# Fitting a minibinder to the strand and helices of BolA

The binder covers a surface of BolA, from Protostomia, where an exposed strand edge runs beside a helical region. The strand offers backbone hydrogen bonds, while the helical region presents leucines among polar and charged side chains.

Target sequence: MPVLQSQVENKLRERLDPIFLKVEDFSDGCGFKYNIFIVSKQFEGQSLLQRQRLVNEILKEEMNDIHALTQKCVTPEQWEKMVAENPDLAKQDQVQKPSDSTKKCEFHQH

Starting minibinder, 73 residues: PNVKDVEDFYLLEAIIFKDKNNNVRAIVHFGIKMKSGKIFEMEREMSQEFAEKFRNGEMTDEEFKESMRKFLQ

Predicted complex (target, then binder):
Amino acid sequence: MPVLQSQVENKLRERLDPIFLKVEDFSDGCGFKYNIFIVSKQFEGQSLLQRQRLVNEILKEEMNDIHALTQKCVTPEQWEKMVAENPDLAKQDQVQKPSDSTKKCEFHQH
Amino acid sequence: PNVKDVEDFYLLEAIIFKDKNNNVRAIVHFGIKMKSGKIFEMEREMSQEFAEKFRNGEMTDEEFKESMRKFLQ
Repeated sequence: MPVLQSQVENKLRERLDPIFLKVEDFSDGCGFKYNIFIVSKQFEGQSLLQRQRLVNEILKEEMNDIHALTQKCVTPEQWEKMVAENPDLAKQDQVQKPSDSTKKCEFHQH
Repeated sequence: PNVKDVEDFYLLEAIIFKDKNNNVRAIVHFGIKMKSGKIFEMEREMSQEFAEKFRNGEMTDEEFKESMRKFLQ
């Protein structure tokens, strides 16, 4: 149901102010199933248990309609390392590489 | 690993899901740090009571660690 996914995304954005958020729907007709990937500064200094506890508390109401949930919760520093190793991870919501996003720079023969 | 020699338990991954009777279930992959520094990992299905508290964001660090200790007794 599109409304449930929007509710999940809205609550995570409101409560965690994420730098990056991806909610992947892998439902198979037996209920809603989500993989959630969250990058937030609020995870700094927290263990994975603490991060997942916070997310589960935020989504407490939505959990009643979720049939399966996994989550990956990382800090901006962890995210930067991941993207540095594989820039394609952030392509869904990012601007082009800096060299591609600069104006027609000093050298215009792209 | 002997529970008396454990320094810490920590979460590595959890999957929360409902079975066909709509019961909440959880499978937890957790790490075990021994006082010697050696690391073990286990993956276990948890009790329904654990799964409910974990899903609702109500699981404390102490409750988590106590539940993991029970797998080593």

All structures and outcomes here come from computation, and no affinity has been measured. Each variant is made from and compared with the template, the best design so far. Target residues are marked as BolA's; all others belong to the binder.

## The paired strand and its neighbours

The first variant is Ile16Thr/Phe64Ile. Ile16, in the binder's first strand, pairs through its backbone with BolA Leu69, and Phe64, in the second helix, rests against BolA Leu49. Predicted binding is far weaker, and no reliable placement of the binder emerges. Threonine retains the backbone groups needed for pairing, so lost hydrophobic bulk at either site is a plausible cause.

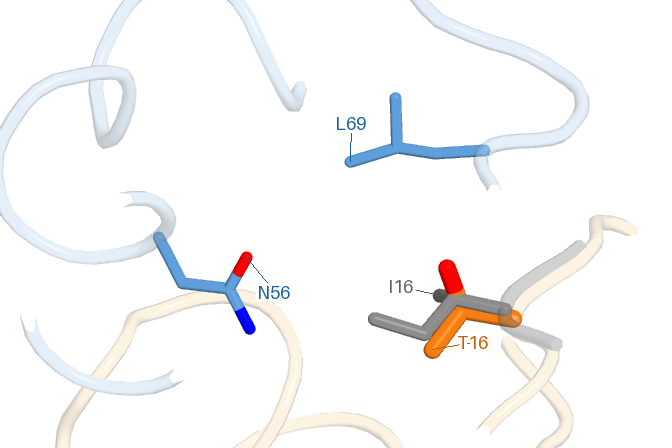
Ile16Thr overlaid on the template's pose near BolA Asn56 and Leu69, with the old side chain gray, the new one orange and target residues blue. In every panel, a dashed line is a polar contact in that particular model; the description keeps to bonds found in a majority of the models.

Ile16Met/Asp19Val/Phe54Leu/Asn56Glu also alters the partner of BolA Leu69. Asp19 grazes BolA His67, Phe54 lies against BolA Leu49 and hydrogen-bonds through its backbone to BolA Asn56, and the binder's own Asn56 has no lasting contact. The modelled interface deteriorates sharply, leaving the pose uncertain. Poorer hydrophobic packing may contribute, but the four effects cannot be separated.

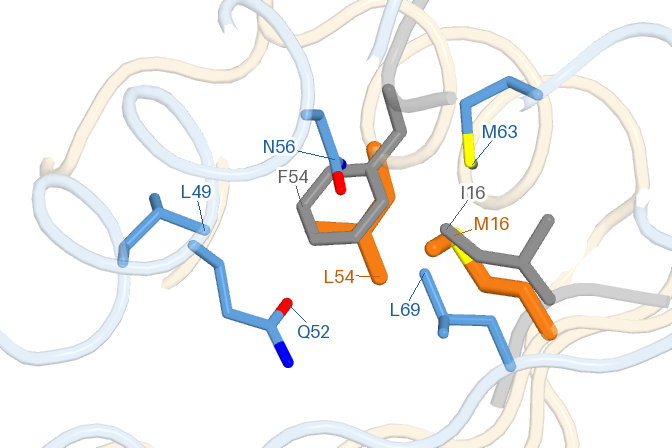
Ile16Met and Phe54Leu with BolA Leu49, Gln52, Asn56, Met63 and Leu69.

Glu13Asp shortens an acidic strand residue that has no regular partner on the target. Predicted affinity increases greatly, and the variant becomes the template. Asp13 forms a salt bridge with BolA Lys72. Since the charge is unchanged, the likely benefit is a shorter, less flexible side chain that positions its carboxylate better.

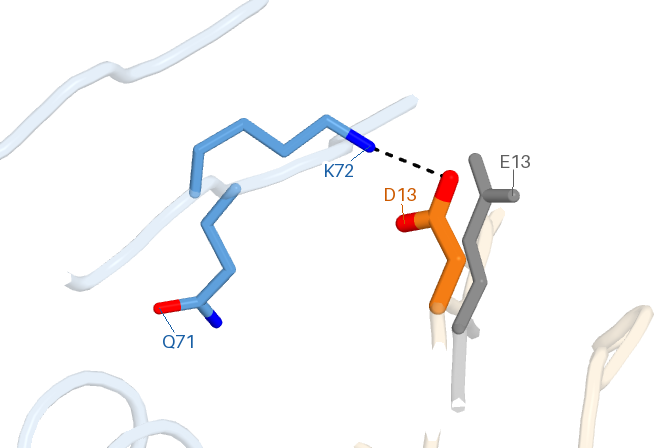
Glu13Asp beside BolA Gln71 and Lys72.

Ala14Leu enlarges the next residue, which lightly touches BolA Gln52, Leu69, Thr70 and Gln71. It underperforms in silico by a wide margin. Leu14 loses the contact with BolA Gln71 and still only skims the others, suggesting that this spot between the target's helix and strand offers no pocket for added bulk.

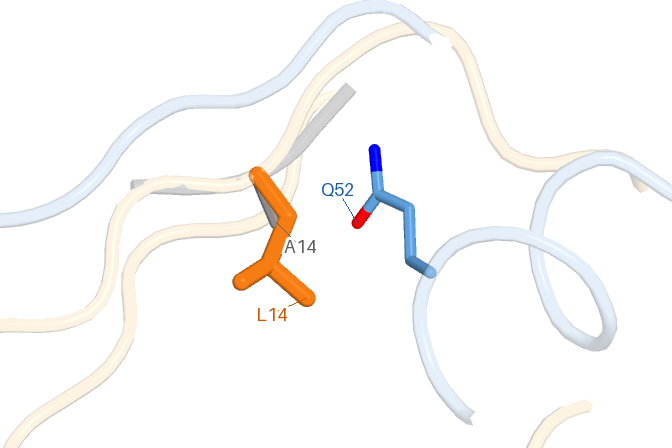
Ala14Leu near BolA Gln52.

Leu11Phe/Ala14Thr/Lys18Glu/Arg55Val changes that alanine along with three closer contacts. Leu11 nestles against BolA Leu48, Leu49 and Gln52. Lys18 pairs with and leans on BolA His67 and hydrogen-bonds to the backbone of BolA Asn64, while Arg55 lies along BolA Met63 and bonds to its backbone. Predicted binding is much weaker, with no dependable pose. Removing two long hydrogen-bond donors could explain this, as could crowding along the strand.

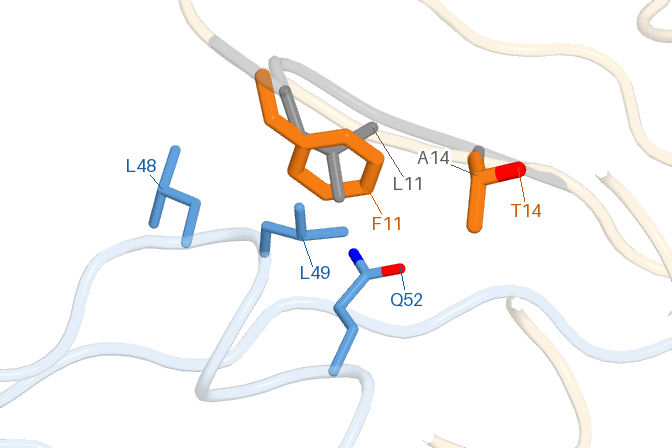
Leu11Phe and Ala14Thr with BolA Leu48, Leu49 and Gln52.

## Side chains across the binder's sheet

Glu43Thr replaces a third-strand residue with no sustained target contact. Predicted affinity is essentially unchanged, and the template keeps Glu43. Threonine also makes no regular contact, which probably explains the indifference.

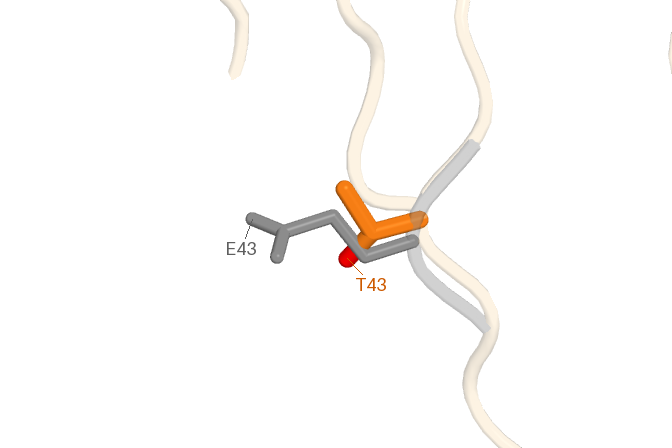
Glu43Thr, with no target residue near enough to draw.

Phe17Tyr adds a hydroxyl to the ring that covers BolA Ala68. The variant performs about equally in silico and is not carried forward. Tyr17 covers the same alanine, so the ring seems to supply the contact while the hydroxyl adds little.

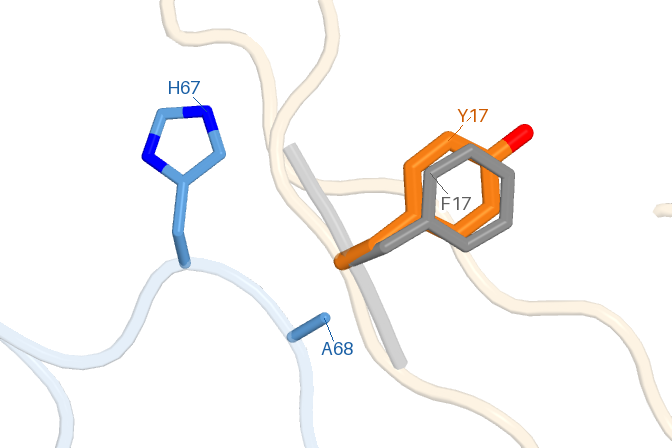
Phe17Tyr beside BolA His67 and Ala68.

In Ile15Leu/Thr60Ser, the original isoleucine sits against BolA Thr70, and the loop threonine brushes BolA Leu49 and Arg53. The modelled interface improves, and both substitutions enter the template. Leu15 stays on BolA Thr70, while Ser60 brushes only BolA Arg53. Leucine's different branching may fit better, but the contacts do not reveal which change helps.

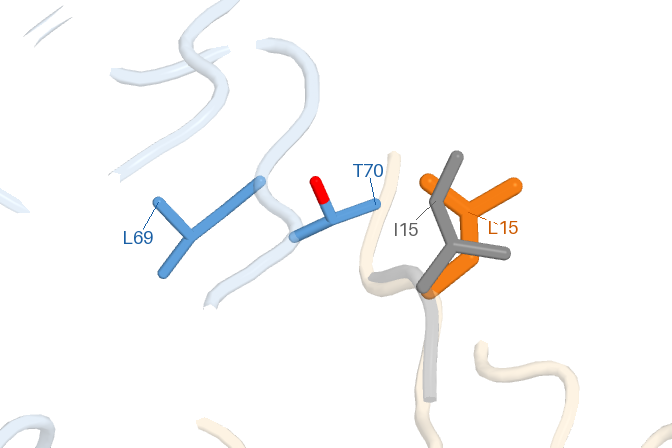
Ile15Leu beside BolA Leu69 and Thr70.

## Facing the target's helices

Leu11Val/Phe54Tyr/Arg55Lys/Phe64Tyr changes three hydrophobic residues gathered around BolA Leu49, plus the arginine on BolA Met63. Predicted affinity decreases steeply, and the binder cannot be placed with confidence. Each exchange looks conservative, yet together they shorten two side chains and bring two hydroxyls toward a greasy patch, where burying them may be costly.

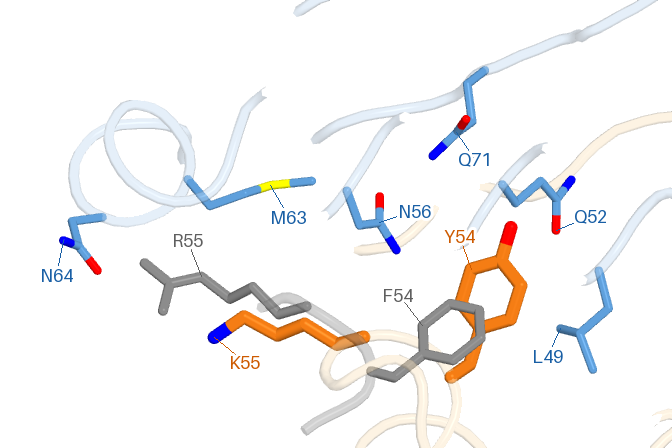
Phe54Tyr and Arg55Lys with BolA Leu49, Gln52, Asn56, Met63, Asn64 and Gln71.

Asp61Gln neutralizes the second-helix residue that forms a salt bridge with BolA Arg53. Predicted binding is far weaker. The bridge disappears, and Gln61 merely grazes BolA Ser47, Leu49 and Gln50. A neutral amide apparently cannot replace the attraction between carboxylate and arginine.

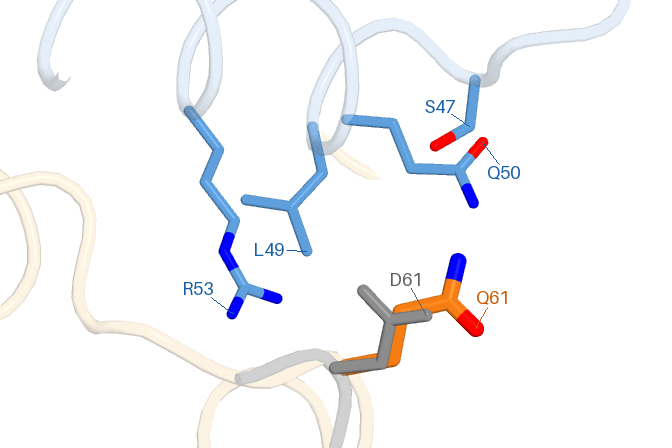
Asp61Gln with BolA Ser47, Leu49, Gln50 and Arg53.

Leu12Phe puts a ring at a strand position in light contact with BolA Leu48. The modelled interface deteriorates markedly. Phe12 keeps that faint contact and adds another with BolA Lys72, which does not account for so large a loss.

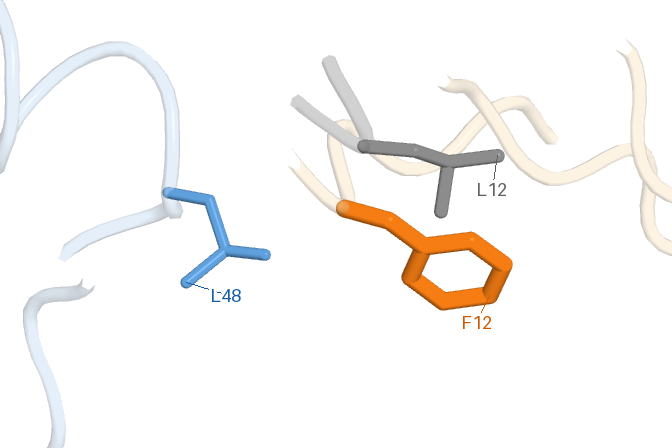
Leu12Phe near BolA Leu48.

Asn56Ser shortens a first-helix residue that, in the present template, just reaches BolA Glu57. Predicted affinity decreases. Ser56 makes the same marginal contact, so the cause is not evident at the interface.

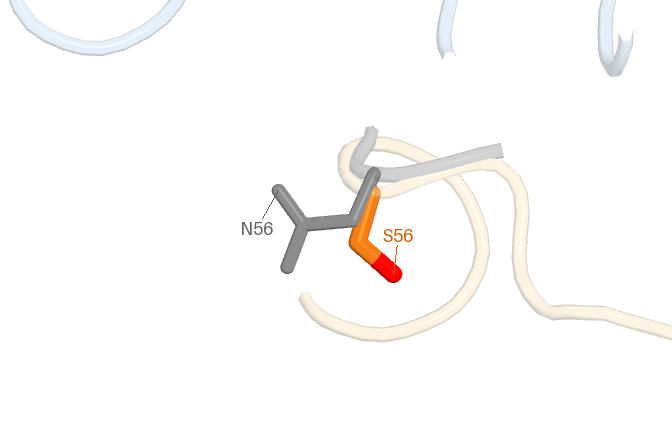
Asn56Ser, with the template overlaid on the variant's pose and no target residue close enough to draw.

Leu12Phe/Phe17Trp/Arg55Thr/Asn56Gln alters the light contacts with BolA Leu48 and Glu57, the ring on BolA Ala68 and the arginine on BolA Met63. This variant heavily underperforms in silico and yields no trustworthy pose. Leu12Phe is damaging alone and may suffice, although threonine is probably also too short to replace the arginine's hydrogen bond.

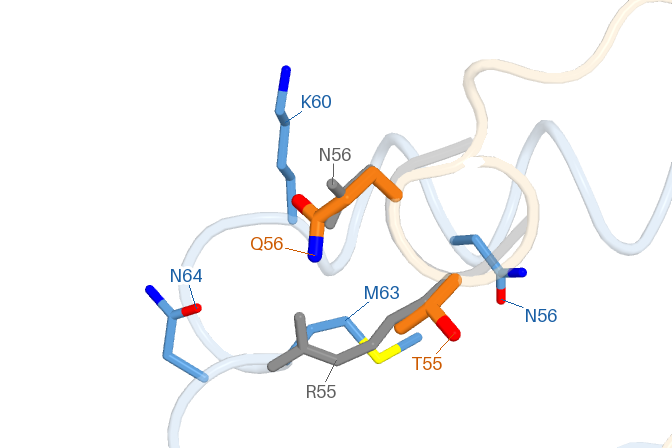
Arg55Thr and Asn56Gln overlaid on the template's pose, with BolA Asn56, Lys60, Met63 and Asn64.

## The binder's helices, loop and nearby strands

His29Glu/Gln48Glu/Glu52Ile/Met59Leu changes three residues without stable target contacts and a loop methionine whose backbone hydrogen-bonds to BolA Arg53. Predicted binding is stronger, and all four substitutions join the template. Leu59 preserves the backbone bond, the other three still lack partners, and Phe54 now also presses on BolA Gln52. A subtle reseating of the first helix may be responsible, though no single substitution can be credited.

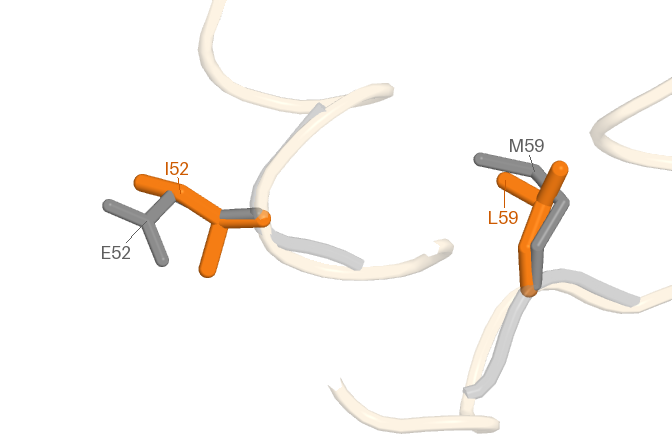
Met59Leu and Glu52Ile, with no target residue within drawing range.

Phe17Trp/Phe54Leu enlarges the ring on BolA Ala68 and removes the one on BolA Leu49 and Gln52. Predicted affinity decreases greatly. Trp17 maintains its contact, whereas Leu54 keeps the backbone bond to BolA Asn56 but loses the side-chain packing. That points to position 54, although neither substitution is tested alone.

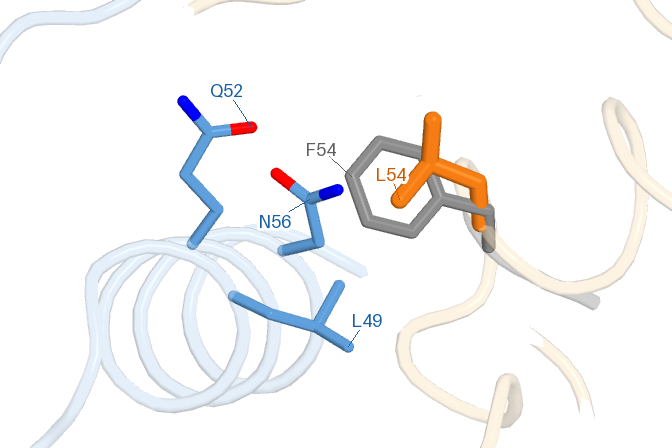
Phe54Leu with BolA Leu49, Gln52 and Asn56.

Leu11His/Asp13Ile/Lys18Ser/Asn56Thr spans the interface. Leu11 sits on BolA Leu48, Leu49 and Gln52, and Lys18 hydrogen-bonds to BolA Asn64 and His67. In this template, Asp13 only brushes BolA Leu48, Gln71 and Lys72, and Asn56 skims BolA Glu57 and Lys60. The modelled interface deteriorates severely, and the pose becomes uncertain. A polar ring against leucines and the loss of the acid near BolA Lys72 are both plausible contributors.

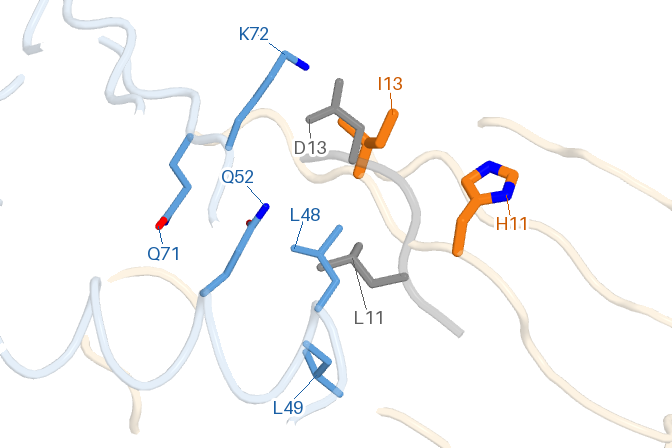
Leu11His and Asp13Ile overlaid on the template's pose, with BolA Leu48, Leu49, Gln52, Gln71 and Lys72.

Asp61Trp exchanges the salt-bridge partner of BolA Arg53 for a large aromatic residue. Predicted binding is much weaker. Trp61 settles against BolA Leu49, but the bridge is gone. As with glutamine, the missing charge is the likely cause, and added hydrophobic contact does not appear to compensate.

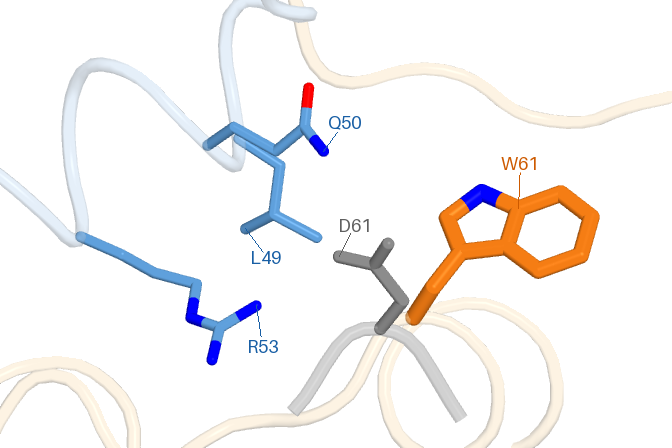
Asp61Trp with BolA Leu49, Gln50 and Arg53.

## The whole interface

The best design is the template carrying Glu13Asp, Ile15Leu/Thr60Ser and His29Glu/Gln48Glu/Glu52Ile/Met59Leu. It far outperforms the starting design in silico, and its confidently modelled interface also includes a salt bridge from the unchanged Glu58 to BolA Lys60.

Final sequence: PNVKDVEDFYLLDALIFKDKNNNVRAIVEFGIKMKSGKIFEMEREMSEEFAIKFRNGELSDEEFKESMRKFLQ

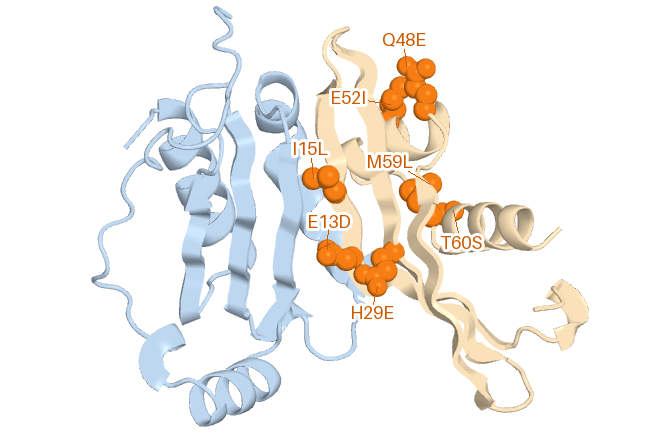
The final complex, with BolA pale blue, the binder pale orange and side chains that differ from the start as orange spheres.

The predictions favor a binder strand that pairs with BolA Leu69 and His67 through the backbones of positions 16 and 18. Along it, they favor a short acid at 13, near BolA Lys72, although that salt bridge does not persist in every model. An aliphatic residue at 15 suits BolA Thr70, and either phenylalanine or tyrosine at 17 suits BolA Ala68.

Against the helical region, the favored designs surround BolA Leu49 with hydrophobic Leu11, Phe54 and Phe64, and keep the long donors Lys18 and Arg55 for the backbone of BolA Asn64 and Met63. These five positions change only in combinations, so their individual importance is inferred. The evidence is more direct for aspartate at 61, opposite BolA Arg53.

The predictions disfavor removing that charge, enlarging Ala14 to leucine, placing phenylalanine at 12 and, less severely, shortening the binder's Asn56 to serine. They also disfavor combinations that make the residues around BolA Leu49 smaller or more polar.